The target was TusB, a sulfurtransferase complex subunit from a Theionarchaea archaeon, and the binder was a 117-residue nanobody.

Target sequence: MLYIVNKSPYSSHSLESCLKIAKEGDSVLLIEDGVLGVSHELVSKTQEKGISVYVLEADAHARGIQSPIPVVDYGGFVDLVAADGVVTWS

Starting nanobody: QVQLQESGGGLVQPGGSLRLSCAASGSNLGGFIVGWYRQAPGKQREPVAISLSPDFAYYAEPVKGRFTISRDNAQNKVYLQMNSLKPEDTAVYYCWLKDYISRGMSWGQGTQVTVSS

In silico complex, binder last:
Amino acid sequence: MLYIVNKSPYSSHSLESCLKIAKEGDSVLLIEDGVLGVSHELVSKTQEKGISVYVLEADAHARGIQSPIPVVDYGGFVDLVAADGVVTWS
Amino acid sequence: QVQLQESGGGLVQPGGSLRLSCAASGSNLGGFIVGWYRQAPGKQREPVAISLSPDFAYYAEPVKGRFTISRDNAQNKVYLQMNSLKPEDTAVYYCWLKDYISRGMSWGQGTQVTVSS
């Protein structure tokens, strides 16, 4: 399952709530203001569960963020969407 | 099996507008993620826009603010409104769709857009 999170973990519970249901082998993609959370402890906790976490490059770049976790461009975004079932978490 | 047919391409002057249509048959768009790719001569296919839901759309940076993806679920169509067209927008435009649950995508045959004076 691919979970798409568009809100910052500093202002929303979206990522925290997503972590409660995501399992090993799932993926999370941070987009829009969700990219503000690239260094948040919830991302580390998500990765510890065996869940892959990605950041949309364009949204990180627009916000001046250097991501310490894997980034994807728009092509990579579409590839993630094509590869699995998708849930938007807002 | 879903089949897709693009239309609405053509020749347009720089600064002009076009509206591309994508007609879906074989299934209802209400359960799909939809989007547009384009491929210019001698270049790789690139994403243009993605509609994750009726209220959620994303655009590639070169087209942001100029292009709008939309849906008409009653007519089973996806649209791409293209404004302020530039010569670099010249490409074959493909619509695509993906079921929220399944893997893989379906796409159409493409429609040519040429922006030239």

The site on TusB comprised a helical stretch from Y74 to A83, the D84–G85 loop, strand residues I4, V86 and T88, and nearby N6, I31 and E32. Numbering is sequential along each chain, not an antibody scheme, and residues belong to the nanobody unless marked as the target's. Nothing was measured: all structures and outcomes were computed. Each round mutated the best design so far, called the parent.

## Round 1

V34A changed a CDR1 residue with no steady target contact. In CDR2, F56L replaced a ring resting on target N6, and Y58T removed a tyrosine that packed against target I31, E32 and F77 and hydrogen-bonded to E32. The combination was predicted to stabilize the complex and became the parent.

A34 made no contact, L56 only grazed the target, and R103 lost a hydrogen bond to target A83. T58, however, packed on target Y74 and F77 and bonded to Y74 through both backbone and side chain. That fit may explain the gain, though the mutations were not separated.

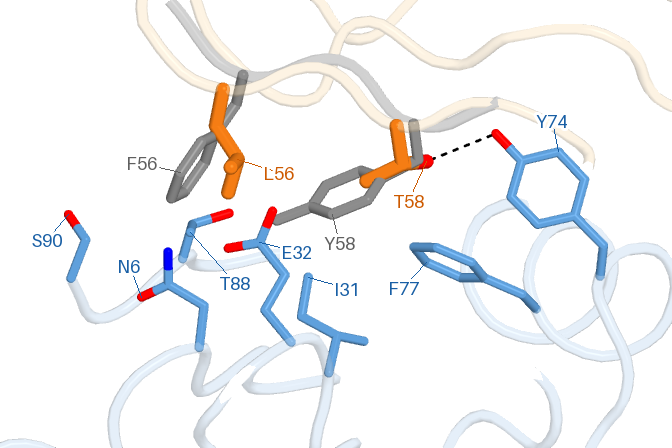
Y58T and F56L, with old side chains in gray, new ones in orange, and target residues including N6, E32, Y74 and F77 in blue. Only one of the repeated predictions is pictured each time, with dashes for its possible hydrogen bonds; the text goes by what most predictions agree on, which may be fewer bonds.

## Round 2

G104S added a side chain to a CDR3 glycine whose backbone bonded to that of target A82. By the model, the variant was far less likely to bind, and it was dropped.

S104 had no steady contact, and the backbone bonds from Y100 to target V86 and Y59 to target Y74 also disappeared. Glycine may allow a loop conformation that serine strains.

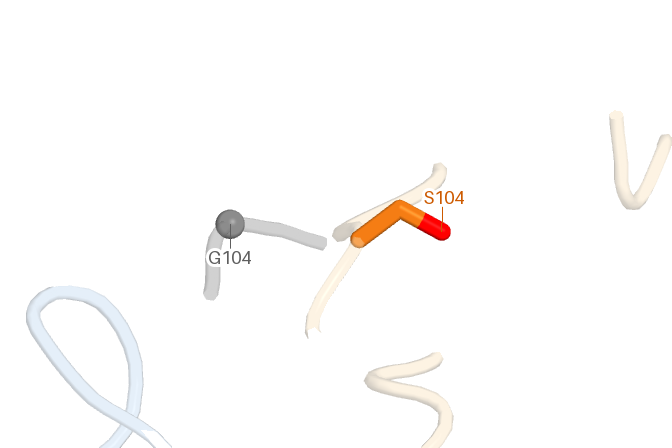
G104S, with the old binder laid onto the new pose and no target residue close enough to draw.

## Round 3

Y100L changed a CDR3 residue paired, backbone to backbone, with target V86. It was predicted to destabilize the complex, so the parent stayed.

L100 packed on target V86 but lost the hydrogen bond, and P47 and I50 lost contacts with the target helix. The added packing apparently did not compensate for a shifted backbone.

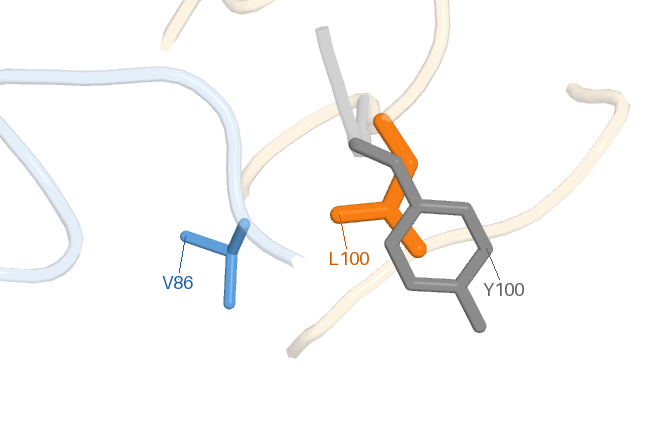
Y100L beside target V86.

## Round 4

T58S trimmed the threonine bonded to target Y74. In CDR3, S102Q lengthened a residue skimming target D84 and G85, and M105E replaced a methionine lying on target V78 and A82. The predicted destabilization was large, and none was kept.

The model could not place the nanobody confidently. Losing the threonine methyl or putting a carboxylate against a hydrophobic patch could each have been costly.

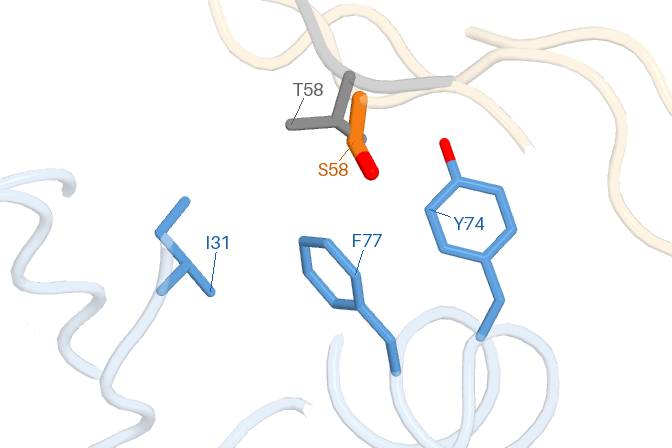
T58S laid onto the earlier pose, with target I31, Y74 and F77.

## Round 5

L52F enlarged a CDR2 leucine packed against target I4 and F77. With it came S102N, at the edge of the target's D84–G85 loop, and R103E, which reversed the charge of an arginine touching target A83 and salt-bridged to D84. This variant was much less likely to bind, by the model, and was discarded.

No reliable pose emerged. The ring may have crowded the space at 52, but the blame could not be assigned.

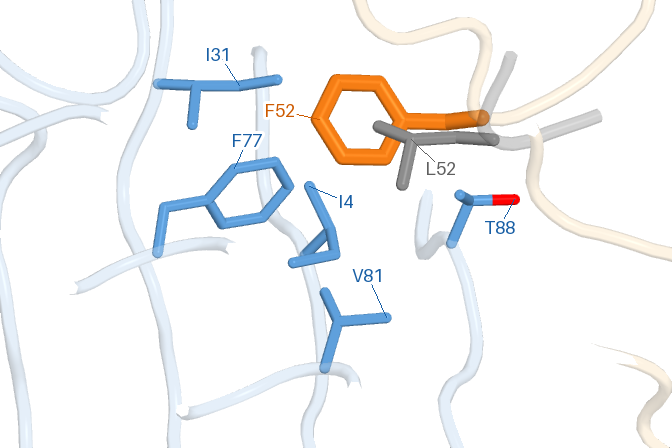
L52F among target I4, I31, F77, V81 and T88.

## Round 6

L56K put a charge where leucine grazed target N6, I31, E32 and T88. Y100Q altered the backbone partner of target V86, and R103L removed the arginine paired with target D84. Together they were predicted to destabilize the complex, leaving the parent unchanged.

K56 formed a salt bridge with target E32, and Q100 packed on target V86 and bonded to its backbone. L103 only brushed the target, however, and G104 lost its bond to target A82. The new ion pair seemingly did not offset a loosened CDR3.

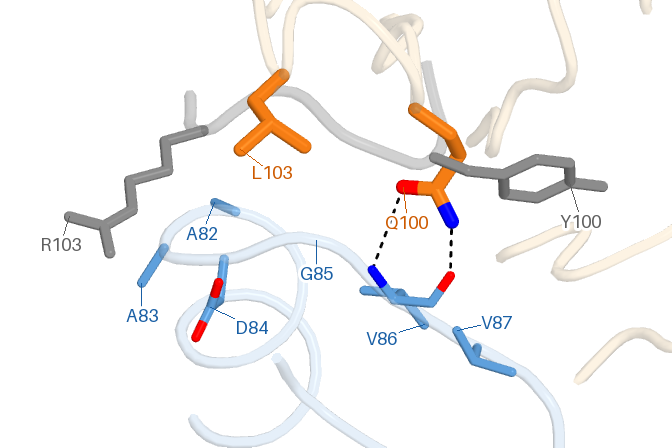
R103L and Y100Q along target A82 to V87.

## Round 7

T58I exchanged the hydroxyl for an ethyl group at the residue that bonded to target Y74 and packed on F77. The model made this variant less likely to bind, and threonine stayed.

I58 spread over target I31, E32, Y74 and F77, but its hydrogen bonds were gone, as was the backbone bond from I50 to target Y74. The position appeared to need polar anchoring more than extra hydrophobic surface.

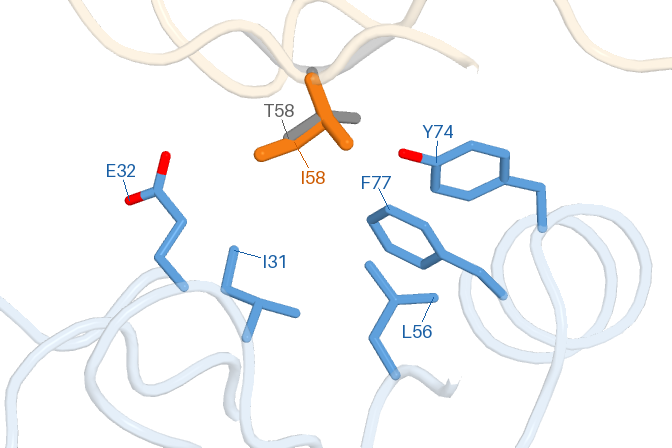
T58I with target I31, E32, L56, Y74 and F77.

## Round 8

S53T added a methyl group to a CDR2 serine with no steady target contact. The change was predicted to stabilize the complex and was carried forward.

T53 now packed against target T88. The methyl probably filled a small gap beside the target strand while the hydroxyl was preserved.

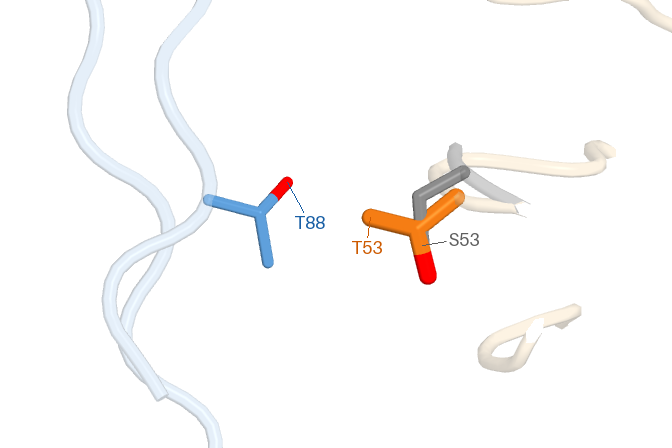
S53T next to target T88.

## Round 9

S102N, now alone, enlarged the serine that lightly touched target D84 and G85. Binding became less likely, by the model, and the mutation was rejected.

N102 brushed only target D84. So small a contact change did not explain the result; the serine may help shape CDR3.

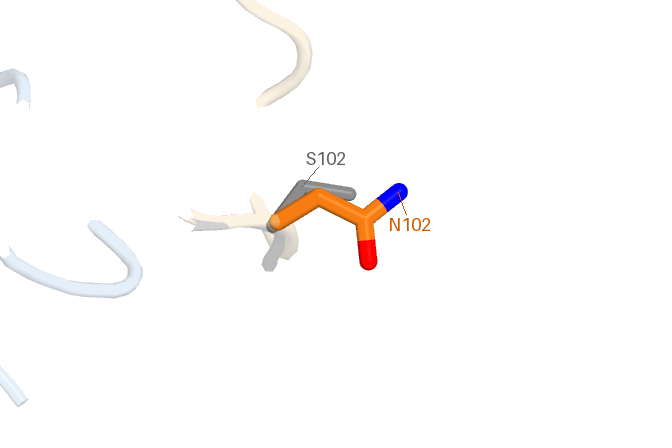
S102N, with no target residue near enough to draw.

## Round 10

T53V removed the hydroxyl from the residue touching target T88, and L56G removed a side chain then resting on target N6. R103K shortened the basic residue lying over target A83 and D84. The set was predicted to destabilize the complex severely and was not kept.

The nanobody's placement became uncertain. Glycine may have made CDR2 too flexible, although either conservative change could also have contributed.

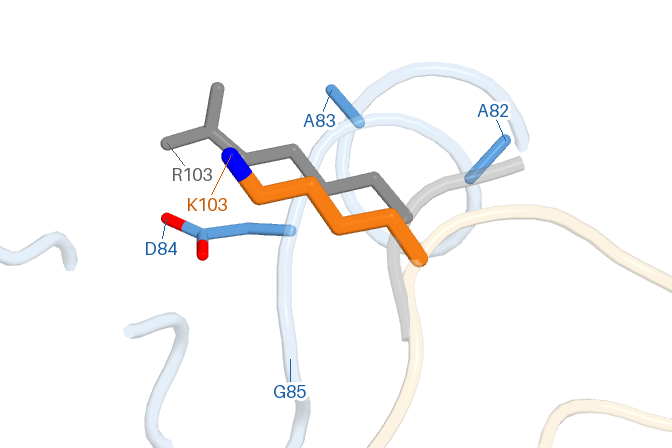
R103K with target A82, A83, D84 and G85.

## Round 11

L52A cut back the leucine packed on target I4 and F77. That alone made the nanobody far less likely to bind, by the model, so leucine was retained.

No dependable pose remained. Alanine presumably left a cavity at this hydrophobic patch, which suggested that the leucine's bulk mattered.

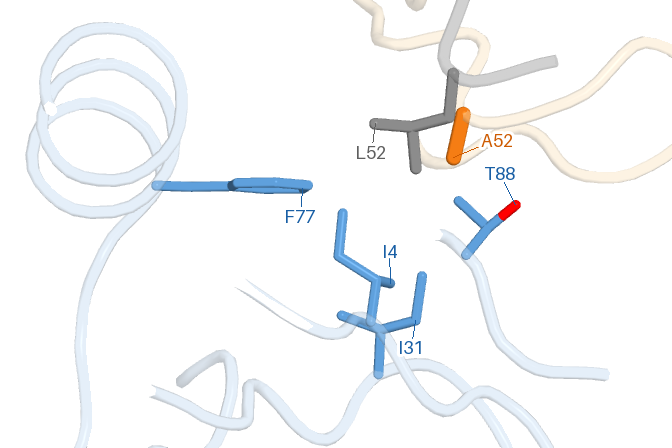
L52A facing target I4, I31, F77 and T88.

## Round 12

K98Q neutralized a CDR3 lysine that packed on target V81 and bonded to the backbones of target V81 and D84. Y100F removed the hydroxyl from the partner of target V86, and R103I replaced the arginine over target A83 and D84. A large destabilization was predicted, and the parent stood.

The model gave no trustworthy arrangement. Lysine suits the exposed carbonyls at a helix end, so its loss was a plausible but unisolated cause.

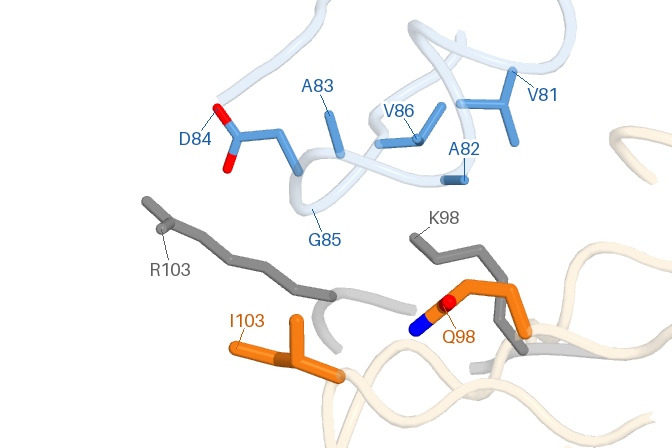
K98Q and R103I laid onto the earlier pose, with target V81 to V86.

## Round 13

L29I changed a CDR1 residue with no steady contact. Y100K replaced the tyrosine paired with target V86, and M105Q replaced the methionine then packing on target V81 and A82. By the model, this variant was more likely to bind, and it became the parent.

I29 made no contact, K100 kept the backbone bond, and Q105 only grazed target A82. I50 gained packing on target V81 and W96 on target A82, while CDR2 lost some contacts with target Y74 and F77. The nanobody may have settled better on the helix, but no single mutation could be credited.

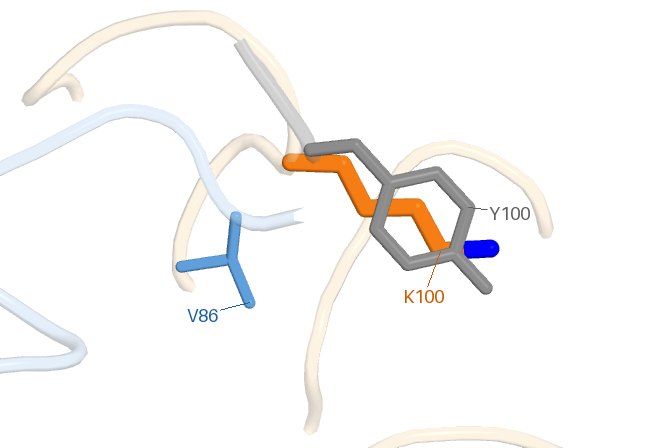
Y100K beside target V86.

## Round 14

L56F restored the ring where leucine lightly touched target N6 and its neighbors. K98P removed the lysine bonded to target V81 and D84, and Q105I changed the glutamine skimming target A82. The result was a strong predicted destabilization, and all were dropped.

There was no confident model of the interface. Proline was the natural suspect, since it both removes the amine and constrains the backbone.

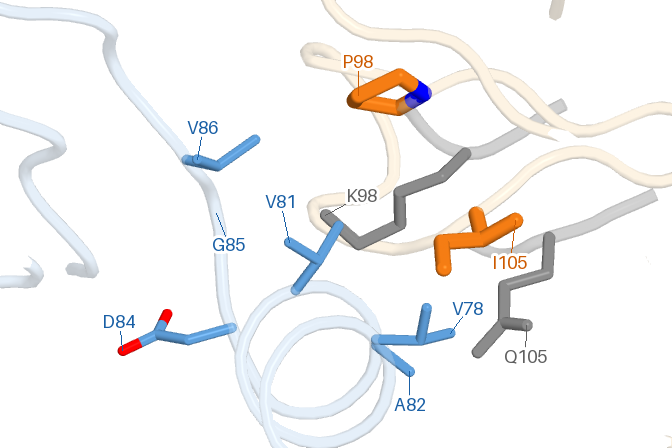
K98P and Q105I near target V78, V81, A82 and D84.

## Round 15

I33L reshaped a CDR1 residue packed on target V81 and V86. I50P replaced a CDR2 isoleucine that covered target F77, V78 and V81 and made a backbone bond to target Y74. S102T enlarged the serine near target D84. The model rated binding far less likely, and the parent was kept.

The pose could not be established. Proline lacks an amide hydrogen and may have distorted the strand at 50, though it was not tested alone.

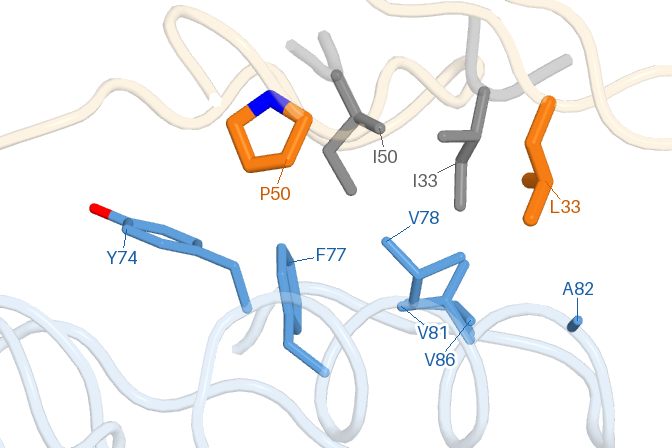
I50P and I33L against target Y74, F77, V78, V81 and V86.

## Round 16

I33L again altered the contact with target V81 and V86. T53S removed the methyl touching target T88, and L56F enlarged the leucine grazing target N6, I31 and E32. These were predicted to destabilize the complex greatly and were set aside.

F56 packed more fully, but L33 lost target V81, S53 lost target T88, and I50 and W96 gave up helix contacts. Packing at the rim probably could not replace packing at the center.

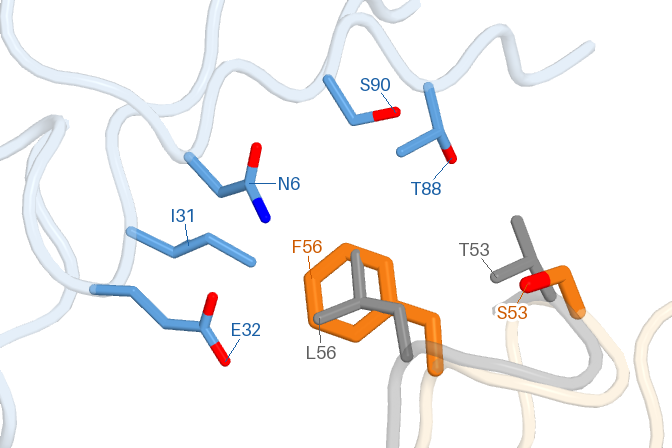
L56F and T53S with target N6, I31, E32, T88 and S90.

## Round 17

L52I changed the branching of the leucine on target I4. K100R swapped the basic residue paired with target V86, and R103D reversed the charge of the arginine on target A83. Predicted stability was essentially unchanged, and the parent stayed.

I52 packed on target I4 and F77, R100 kept the backbone bond, and D103 barely reached the target. Unless opposing effects cancelled, these were tolerated, and a positive charge at 103 was not essential.

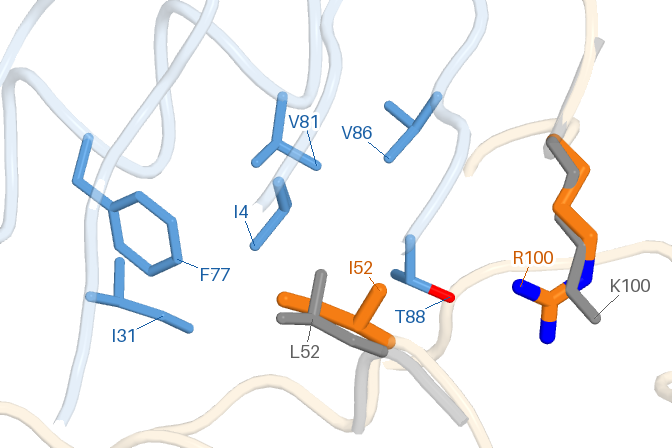
L52I and K100R with target I4, F77, V86 and T88.

## Round 18

I33M replaced the isoleucine on target V81 and V86. A57F enlarged a CDR2 alanine grazing target E32, and S102A removed the hydroxyl near target D84 and G85. The variant was less likely to bind, by the model, and was not adopted.

M33 kept both partners, F57 found none, and A102 only brushed target D84. L52 and K98 gained helix contacts while I50 and W96 lost some, suggesting a less favorable seating.

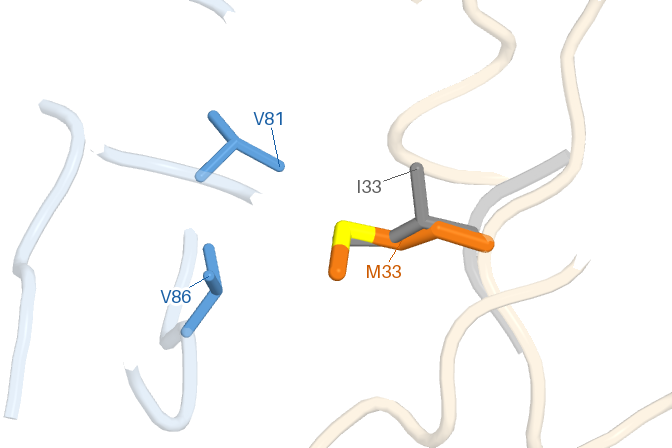
I33M against target V81 and V86.

## Round 19

Q105I, by itself, replaced the glutamine that just reached target A82. It was predicted to destabilize the complex, so glutamine remained.

I105 packed on target A82, and K98 on target V81, but K98 lost its hydrogen bond to V81 and W96 lost target V78. The branched side chain may have displaced neighbors that unbranched methionine and glutamine accommodated.

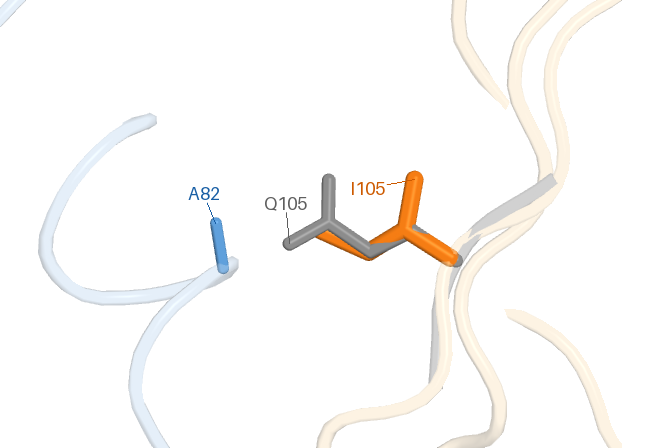
Q105I beside target A82.

## What the predictions favor

The best design came from round 13 and carried L29I, V34A, S53T, F56L, Y58T, Y100K and M105Q. By the model, it was far more likely to bind than the starting nanobody, and its interface was confidently placed.

Final nanobody: QVQLQESGGGLVQPGGSLRLSCAASGSNIGGFIAGWYRQAPGKQREPVAISLTPDLATYAEPVKGRFTISRDNAQNKVYLQMNSLKPEDTAVYYCWLKDKISRGQSWGQGTQVTVSS

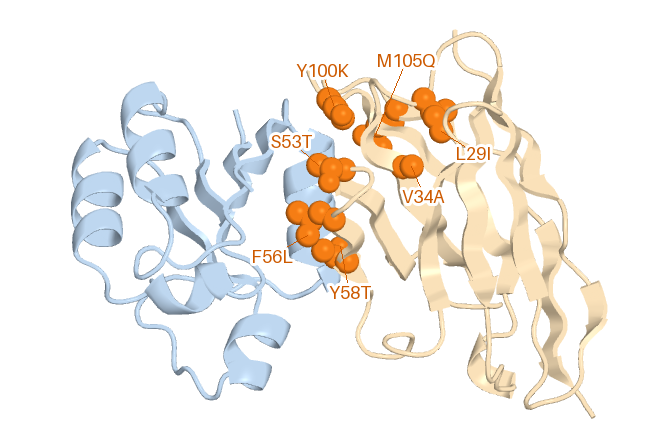
The final complex, with the target in pale blue, the binder in pale orange and side chains that differ from the start as orange spheres.

The predictions favored hydrophobic cover for the target's Y74–A82 helix, supplied by I33, I50, W96 and framework residues Y37, P47 and A60. Position 52 needed a mid-sized aliphatic side chain against target I4. Threonine suited both 58, where it bonded to target Y74, and 53, where it touched target T88.

In CDR3, the favored arrangement had K98 bonding to the backbone of target V81 and D84, and position 100 pairing with target V86, as tyrosine, lysine and arginine all allowed. Serine at 102 and glycine at 104 were best left alone, while 103 appeared more permissive.

The model argued against shrinking 52 to alanine and, less directly, against proline at 50 or 98 and replacing I33. Above all, it disfavored extra hydrophobic contact that came at the cost of hydrogen bonds, as with I58, L100 and I105.